Designing a minibinder against a universal stress protein

The chemical problem at this site is to cover exposed hydrocarbon while accommodating the charges around it. The target, a universal stress protein from unclassified Desulfobulbaceae, presents methionine, phenylalanine and isoleucine side chains among glutamates, lysines and arginines. A 79-residue minibinder meets this mixed surface with two helices. All structures and outcomes here are computed predictions, and none comes from an experiment.

Target sequence: MSQITKILYATDLSETAQSAMTWARSLAEKYDADITVIHVIPEMFKEISRFAADRSSPSINEERKKAINSKKEEILRTCGERLKDLPNCQLELDNIIVKAGDATEEILSTADKGNFDIVVLGSHGQGKISKLLLGSVARGVVDECKVPVLTIRLPAQ

Starting binder: MISREERRKLRRIIRMIERRMKKLREKMKELRREKREAMADPDYDPDEARSIRSEIKMLRLDLRFLRVVLKKFKEELRQ

Computed backbone of the complex, before any changes:
């Protein structure tokens, strides 16, 4: 029988991601599972970092670290608030991953390397009208992920 | 002094950054409007407004970082 002890919640901080957080919280509560949050920023930030590294620019590296830490703190504040009343599932900075790259690739790699039992994410943004298709990130994760994937849709408005 | 090839790469990345910053500013303007509309709704949901505010803050963090990077790269291009 499969057990859920580690949940990977992927967020782009949209309203659709907030709906997916509700389901991730429900799973964590029911299974006494831990939640790790992943947020992927655009690949151009990786390109900037590579270009800055080639030029030995320590001030840019410091600013990059500050920006990433500030994003983790904001995720901790917003997502952690939704989890504070769960006695066995508190979000800490160690459970927040901010990576630059392709969202599908980074989510898949994290799920595999971190031994997560399930991935939770939104299917696409609010107001999108797509009768037959998942958003590109959700589709990519569903197609390639080695563990169960839960995709959450908002009703069309 | 940087080589001609390095100058070309630097100009390309500067344009990429400037284009991204413009898109971020446009998105932030859109989100601020959405926040006002959400707060004016008779069925006002404070959690929706808080979510939009958080999204704006994340974009502001990106803009702050990109502004620092852009300044450094433009300074290097002038040398």
């Amino acid at each position: 029988m499969s057990q859920i002890t580690k949940i990977l919640y992927a967020t782009d901080l949209s309203e659709t991601a907030q709906s997916a957080m509700t389901w991730a919280r429900s799973l964590a509560e029911k299974y006494d599972a831990d939640i790790t949050v992943i947020h992927v920023i655009p690949e151009m930030f990786k390109e900037i970092s590579r270009f800055a590294a080639d030029r030995s620019s320590p001030s840019i590296n410091e600013e990059r670290k500050k920006a990433i830490n500030s994003k983790k703190e904001e995720i901790l504040r917003t997502c952690g608030e939704r989890l504070k009343d769960l006695p066995n599932c508190q979000l800490e900075l160690d459970n927040i991953i901010v990576k630059a790259g392709d969202a599908t690739e980074e989510i898949l790699s994290t799920a595999d390397k971190g031994n997560f039992d399930i991935v939770v994410l939104g299917s696409h943004g609010q107001g999108k009208i797509s009768k037959l298709l998942l958003g590109s990130v959700a589709r990519g994760v569903v197609d390639e992920c080695k563990v169960p994937v839960l995709t959450i849709r908002l009703p069309a408005q | 002094m940087i080589s001609r090839e390095e100058r070309r790469k630097l100009r390309r990345i500067i344009r990429m950054i400037e284009r991204r910053m413009k898109k971020l500013r446009e998105k932030m303007k859109e989100l601020r409007r959405e926040k006002r509309e959400a707060m004016a709704d008779p069925d006002y949901d404070p959690d929706e407004a808080r979510s939009i505010r958080s999204e704006i803050k994340m974009l502001r963090l990106d803009l702050r970082f990109l502004r620092v990077v852009l300044k450094k790269f433009k300074e290097e291009l002038r040398q």

Each step makes several substitutions in the parent, the best design so far, and is compared with it. Substituted residues always belong to the binder, and their partners to the target.

Problem 1. Binder M58, in helix 2, nestles among target L13, H39, K71, E74 and I75, and E55 grazes L13 and S14. In helix 1, K9 lies on target F51 and R20 on M44. What do K9R, R20Q, E55D and M58F do?

Solution. Computed binding goes down sharply. R9 and Q20 keep their partners and D55 rests on target S14, but F58 loses H39 and I75. A rigid ring probably cannot follow methionine into this pocket, although the other substitutions may contribute.

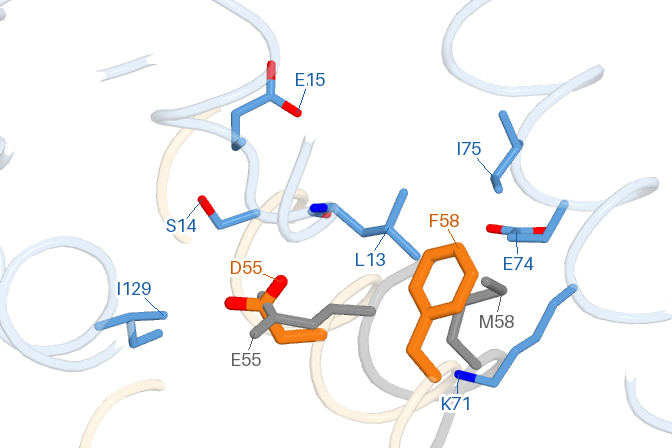
M58F and E55D near target L13, S14, K71 and I75, with old side chains gray, new ones orange and target residues blue. In every panel, a dashed line is a polar contact in that particular model; the text follows the consensus of the predictions, so the two can differ.

Problem 2. Binder E55 hardly reaches target L13 and S14, while L61 lies against S70 and K71. How does the design fare with E55Q and L61I?

Solution. The modelled interface improves, and this design becomes the parent. Q55 hydrogen-bonds to target Q126 and the L13 backbone, and I61 adds contact with A67. Unlike a carboxylate, an amide can donate hydrogen bonds, which may suit this loop. Either substitution could supply the gain.

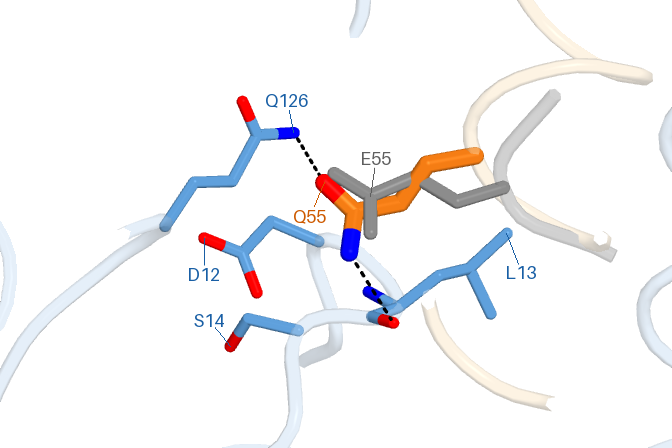
E55Q beside target D12, L13, S14 and Q126.

Problem 3. Binder E6 brushes target R55, D47 pairs with R82, M58 fills its pocket and V69 touches I48. What follows from E6D, D47E, M58T and V69H?

Solution. The result is a large predicted loss. D6 and E47 form salt bridges, but T58 reaches only target L13. Threonine seems too short for the pocket. H69 still touches target I48, and its polar ring may also be costly on that oily surface.

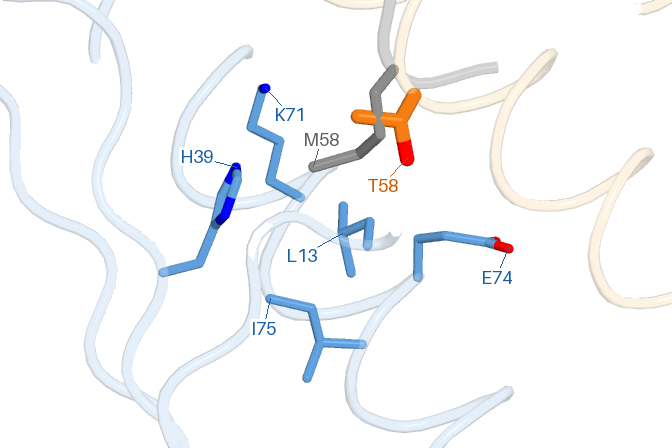
M58T among target L13, H39, K71, E74 and I75.

Problem 4. Binder E48 sits near the like-charged target E15, M58 is in its pocket, and E76 pairs with R55. F65 lies among target F45, I48, I60, E63, R64 and A67. What is the effect of E48A, M58L, F65Y and E76D?

Solution. Computed binding holds about level, so the parent stays. A48 removes a repulsion, D76 keeps the salt bridge, and Y65 keeps every partner except target I60. L58 gives up target H39 and I75, as phenylalanine did, so losing those contacts cannot alone explain step 1. Leucine's aliphatic shape may simply fit more easily.

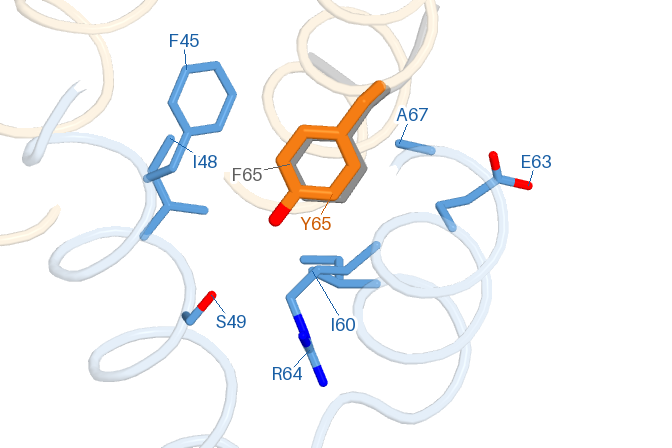
F65Y amid target F45, I48, I60, E63, R64 and A67.

Problem 5. Binder M16 touches target M44, and R20 touches P42 and M44. Next to the M58 pocket, binder D62 rests on target F45 and pairs with K71. What happens with M16V, R20W, M58W and D62Y?

Solution. The modelled interface deteriorates severely, and the binder shifts position. W20 spreads onto target F45 and I48, but W58 leaves most of the pocket for A67 and K71, and Y62 loses the salt bridge. Bulky rings a helical turn apart probably push helix 2 out of place.

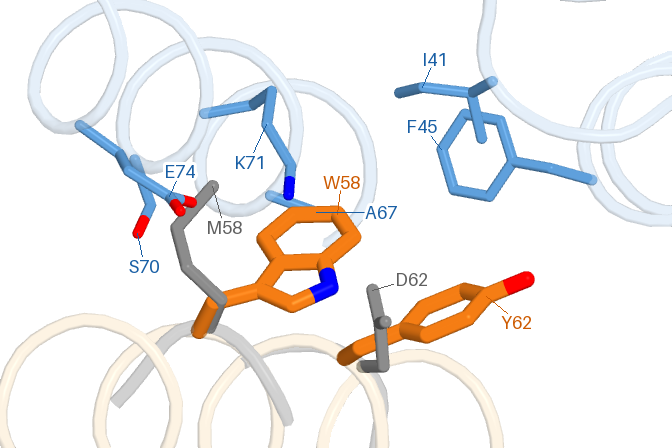
M58W and D62Y near target F45, A67, K71 and E74, with the old binder laid onto the new pose.

Problem 6. Binder S51 hydrogen-bonds to the backbone of target L13 and E15, and R53 lies near the like-charged R77. Binder F65 and L66 both cover target F45. How do S51H, R53P, F65W and L66K turn out?

Solution. The set is computed to be unfavorable. W65 keeps most of its partners, but H51 loses the backbone hydrogen bonds, and K66 leaves target F45 and only skims M44. Proline also tends to disrupt a helix. Any of these could explain the loss.

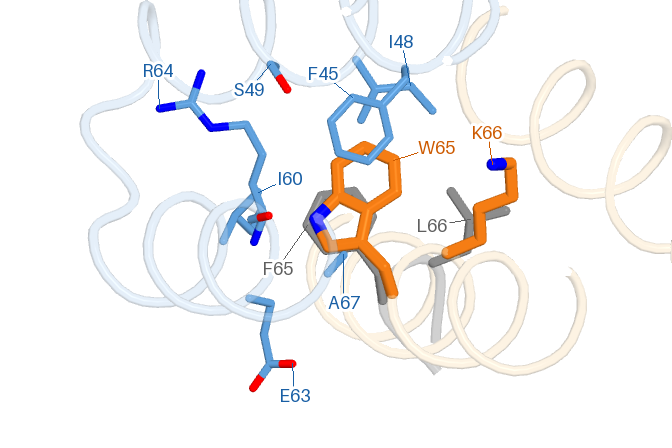
F65W and L66K near target F45, I48, E63 and R64.

Problem 7. In helix 1, binder I17 touches target I48, while R20 lies over P42 and M44. What comes of I17L and R20E?

Solution. Predicted binding hardly moves, and neither is kept. L17 still meets target I48, and E20 retains M44. Tolerance of a charge reversal suggests that position 20 works here through its carbon chain more than its charge.

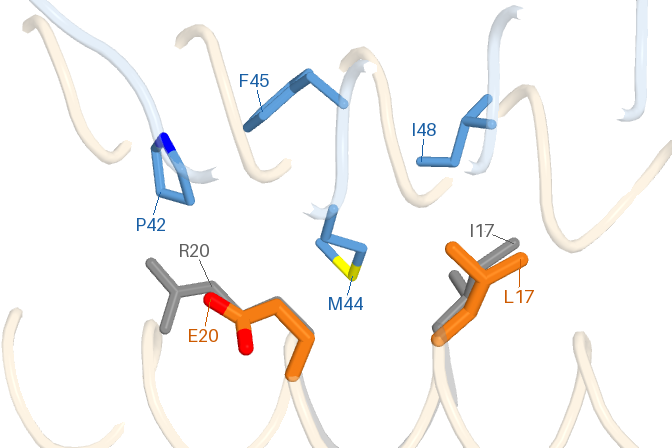
I17L and R20E facing target P42, M44, F45 and I48.

Problem 8. Binder R20 covers target P42 and M44, and loop residue D45 sits near the like-charged E15. Binder F65 lies between target F45 and the helix bearing E63, which V68 touches. What do R20Y, D45N, F65Y and V68F do?

Solution. Together they are predicted to boost binding, and all pass into the new parent. Y20 extends onto target F45, N45 replaces repulsion with a hydrogen bond to E15, and F68 reaches S59 and I60. Y65 loses target I48 and I60, and already appeared in the neutral step 4. Wider coverage and better charge matching are the likelier reasons, though no substitution is isolated.

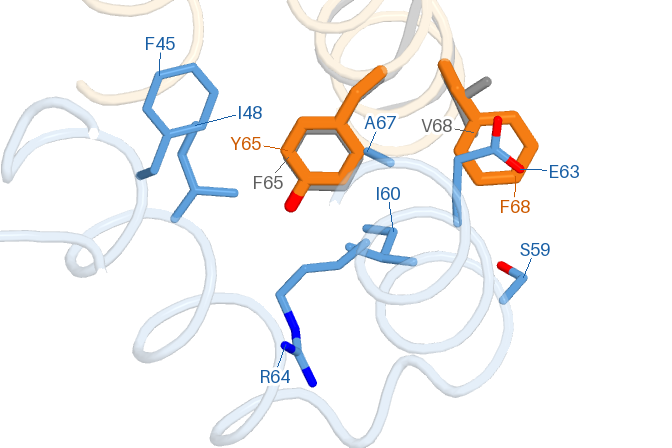
F65Y and V68F beside target F45, S59, I60, E63 and A67.

Problem 9. Along helix 2, binder I61 touches target A67, S70 and K71, D62 pairs with K71, Y65 lies against F45, and F73 covers F51 and I60. What results from I61W, D62W, Y65M and F73L?

Solution. A steep predicted loss follows, and the binder can no longer be placed with confidence. There are thus no reliable new contacts to read. Adjacent tryptophans may crowd the interface while the loss of aromatic rings leaves gaps elsewhere.

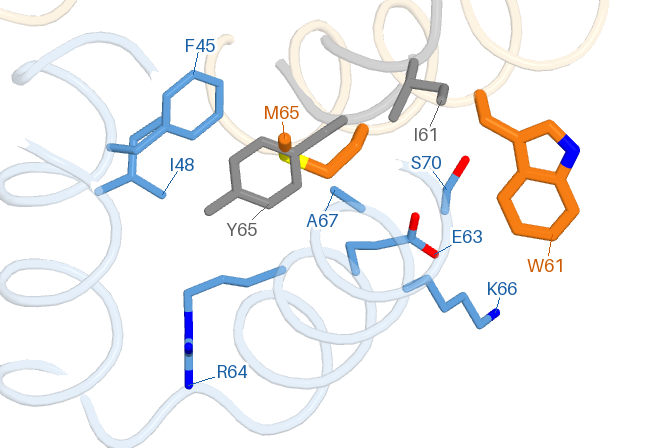
Y65M and I61W with target F45, E63, R64, A67 and S70.

Problem 10. Binder E6 only grazes target R55, while S54 touches L13 and hydrogen-bonds to E74. How does the design respond to E6D and S54A?

Solution. The modelled interface is about as good as before, and the parent is retained. D6 gains a salt bridge to target R55, while A54 keeps L13 but loses the hydrogen bond. The effects may cancel, or both may be small because water competes for these partners.

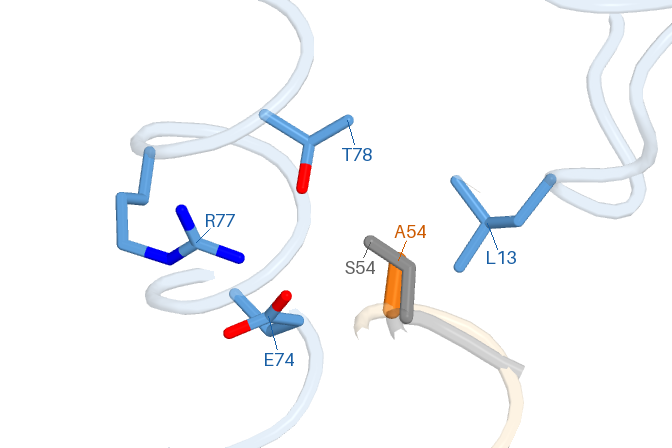
S54A near target L13, E74, R77 and T78.

Problem 11. Binder I13 touches target I48 and F51, and K35 has no steady partner. Binder D62 pairs with target K71, and E76 with R55. What is the effect of I13L, K35I, D62S and E76D?

Solution. There is no clear predicted gain or loss, and nothing is carried forward. L13 in the binder trades target I48 for E47, I35 stays out of contact, and D76 keeps its salt bridge. S62 hydrogen-bonds to target K71, suggesting that a small polar group can stand in for the charge.

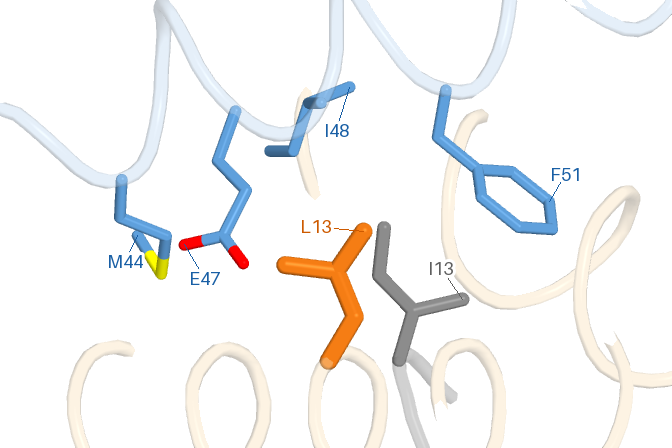
I13L facing target M44, E47, I48 and F51.

Problem 12. Binder E6 brushes target R55, I61 touches A67, S70 and K71, L66 covers M44 and F45, and F73 spans F51 and I60. What happens with E6F, I61L, L66I and F73L?

Solution. Computed binding goes down. F6 gains target F51, but L61 loses A67, I66 loses M44 and L73 loses I60. These conservative swaps each uncover some surface, so shape appears to matter as well as hydrophobicity.

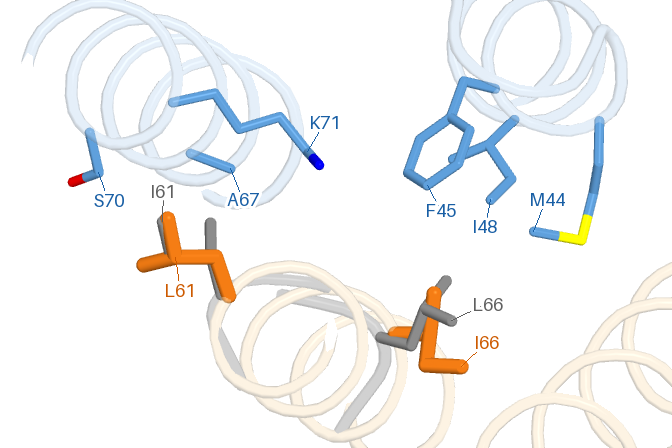
I61L and L66I near target M44, F45, A67, S70 and K71.

Problem 13. Binder I2 skims target R55, with which E76 forms a salt bridge, while L59 and R60 have no steady partners. What do I2L, L59A, R60Q and E76D do?

Solution. Predicted binding is essentially unchanged, so the parent stands. L2 settles against target R55, D76 keeps the bridge, and A59 and Q60 remain out of contact. These peripheral positions seem permissive.

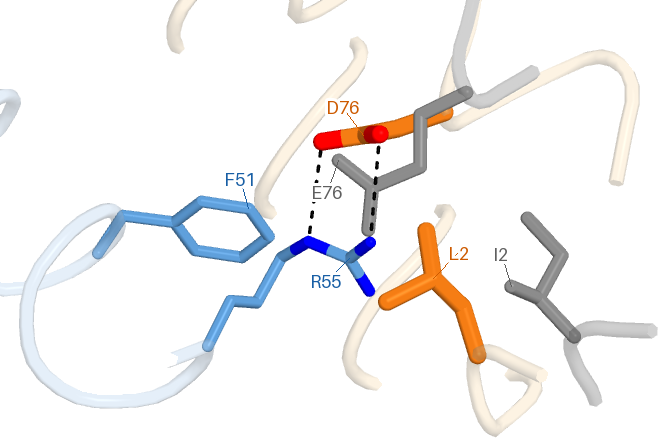
E76D and I2L beside target F51 and R55.

Problem 14. Binder D47 pairs with target R82, and S54 hydrogen-bonds to E74. How do D47F and S54A fare?

Solution. The pair is computed to be roughly neutral and is not adopted. F47 lies against target R82, and A54 still touches L13. Packing on arginine may make up for the salt bridge, and the serine hydrogen bond again looks dispensable.

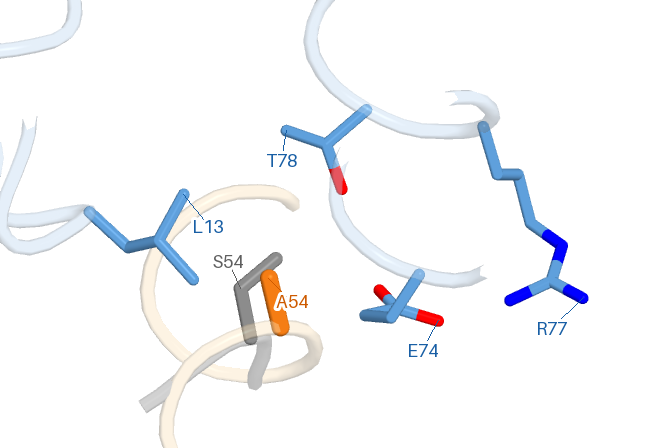
S54A with target L13, E74, R77 and T78.

Problem 15. Binder K9 rests on target F51, and E48 sits close to the like-charged E15. What follows from K9T and E48A?

Solution. Computed binding stays much the same, as does the parent. T9 still touches target F51, and A48 scarcely reaches E15. As in step 4, removing this repulsion brings no evident benefit, perhaps because solvent already screens it.

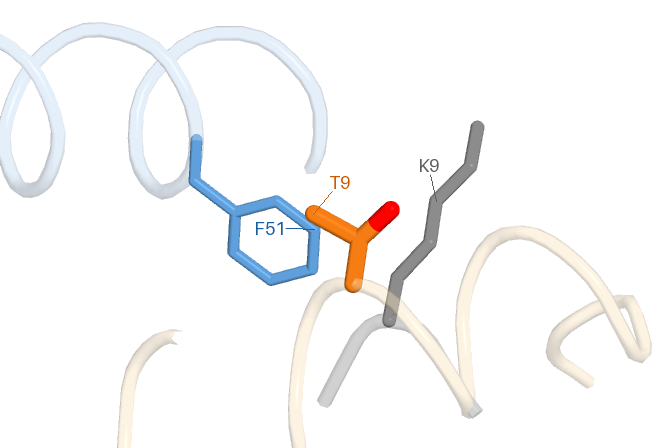
K9T next to target F51.

Problem 16. Binder M58 contacts target L13, H39, K71, E74 and I75, while L59 has no steady partner. What comes of M58L and L59A?

Solution. The modelled interface neither improves nor deteriorates appreciably, and the parent remains. L58 keeps all those partners except target I75. Together with step 4, this suggests that the pocket accepts an aliphatic chain of about methionine's size.

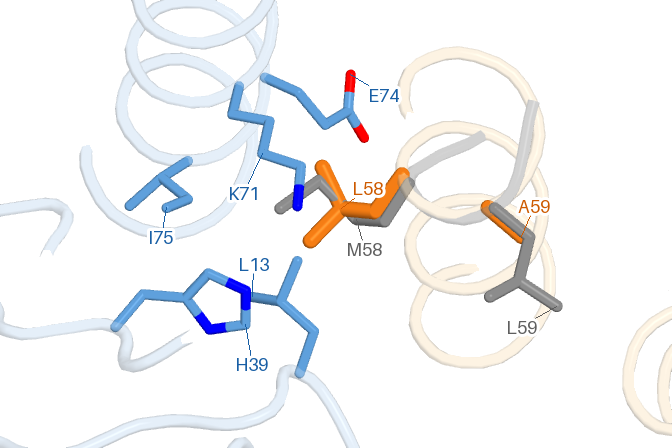
M58L and L59A near target L13, H39, K71, E74 and I75.

Problem 17. Binder E48 lies near target E15, D62 pairs with K71, R64 grazes E63, and F73 covers F51 and I60. What results from E48M, D62P, R64W and F73W?

Solution. The combination is predicted to diminish binding. M48 touches target E15, W73 adds I48 and A52, and W64 finds no steady partner. P62 loses the salt bridge, but so did serine without evident harm. Proline may instead strain helix 2, a cost that extra contacts would not reveal.

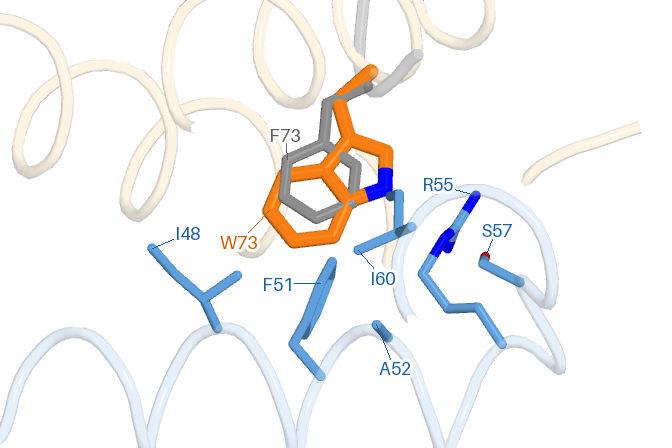
F73W among target I48, F51, A52, R55 and I60.

Problem 18. Binder M16 touches target M44 and E47, and Y20 covers P42, M44 and F45. What do M16Q and Y20I do?

Solution. Predicted binding is about even, and the parent is kept. Q16 and I20 each retain only target M44. That so little changes suggests that the ring at position 20 is not essential to the gain in step 8.

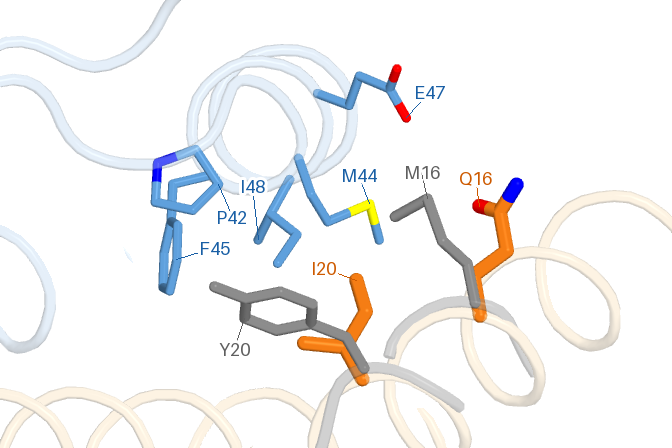
Y20I and M16Q facing target P42, M44, F45 and E47.

The best design overall is that of step 8, carrying R20Y, D45N, E55Q, L61I, F65Y and V68F. Its interface is modelled with confidence, and it is predicted to bind better than the starting design.

Final binder: MISREERRKLRRIIRMIERYMKKLREKMKELRREKREAMADPDYNPDEARSIRSQIKMLRIDLRYLRFVLKKFKEELRQ

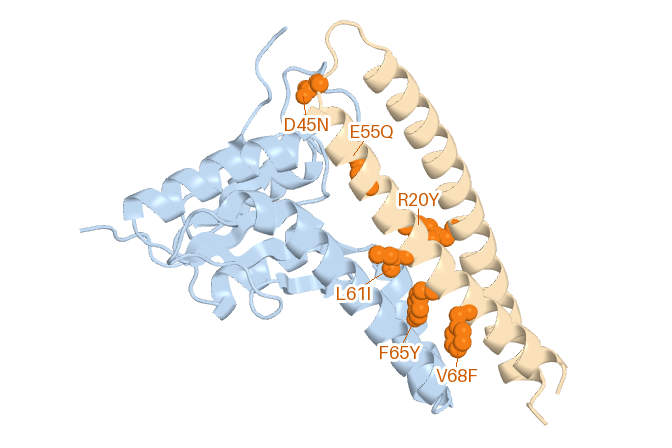
The final complex, with the target pale blue, the binder pale orange and side chains that differ from the start as orange spheres.

The predictions favor an interface carried mainly by helix 2. Binder position 58 suits methionine or leucine in the pocket by target L13 and K71, and position 61 suits isoleucine against A67. Phenylalanine or tyrosine at 65, leucine at 66 and phenylalanine at 68 and 73 cover the surface around target F45, F51 and I60. Helix 1 adds aliphatic contacts from positions 13 and 17 and tolerates more variety.

Among the binder's polar positions, the favored designs have serine at 51 and amides at 45 and 55 facing the target's loops and E15, with a small polar residue at 62 for K71. Adding salt bridges or removing repulsion at the rim shows no consistent predicted benefit. The choices to avoid, each seen only alongside other substitutions, are rings or threonine at 58, bulky aromatics at 61 and 62, replacements for L66 or F73, and proline within helix 2.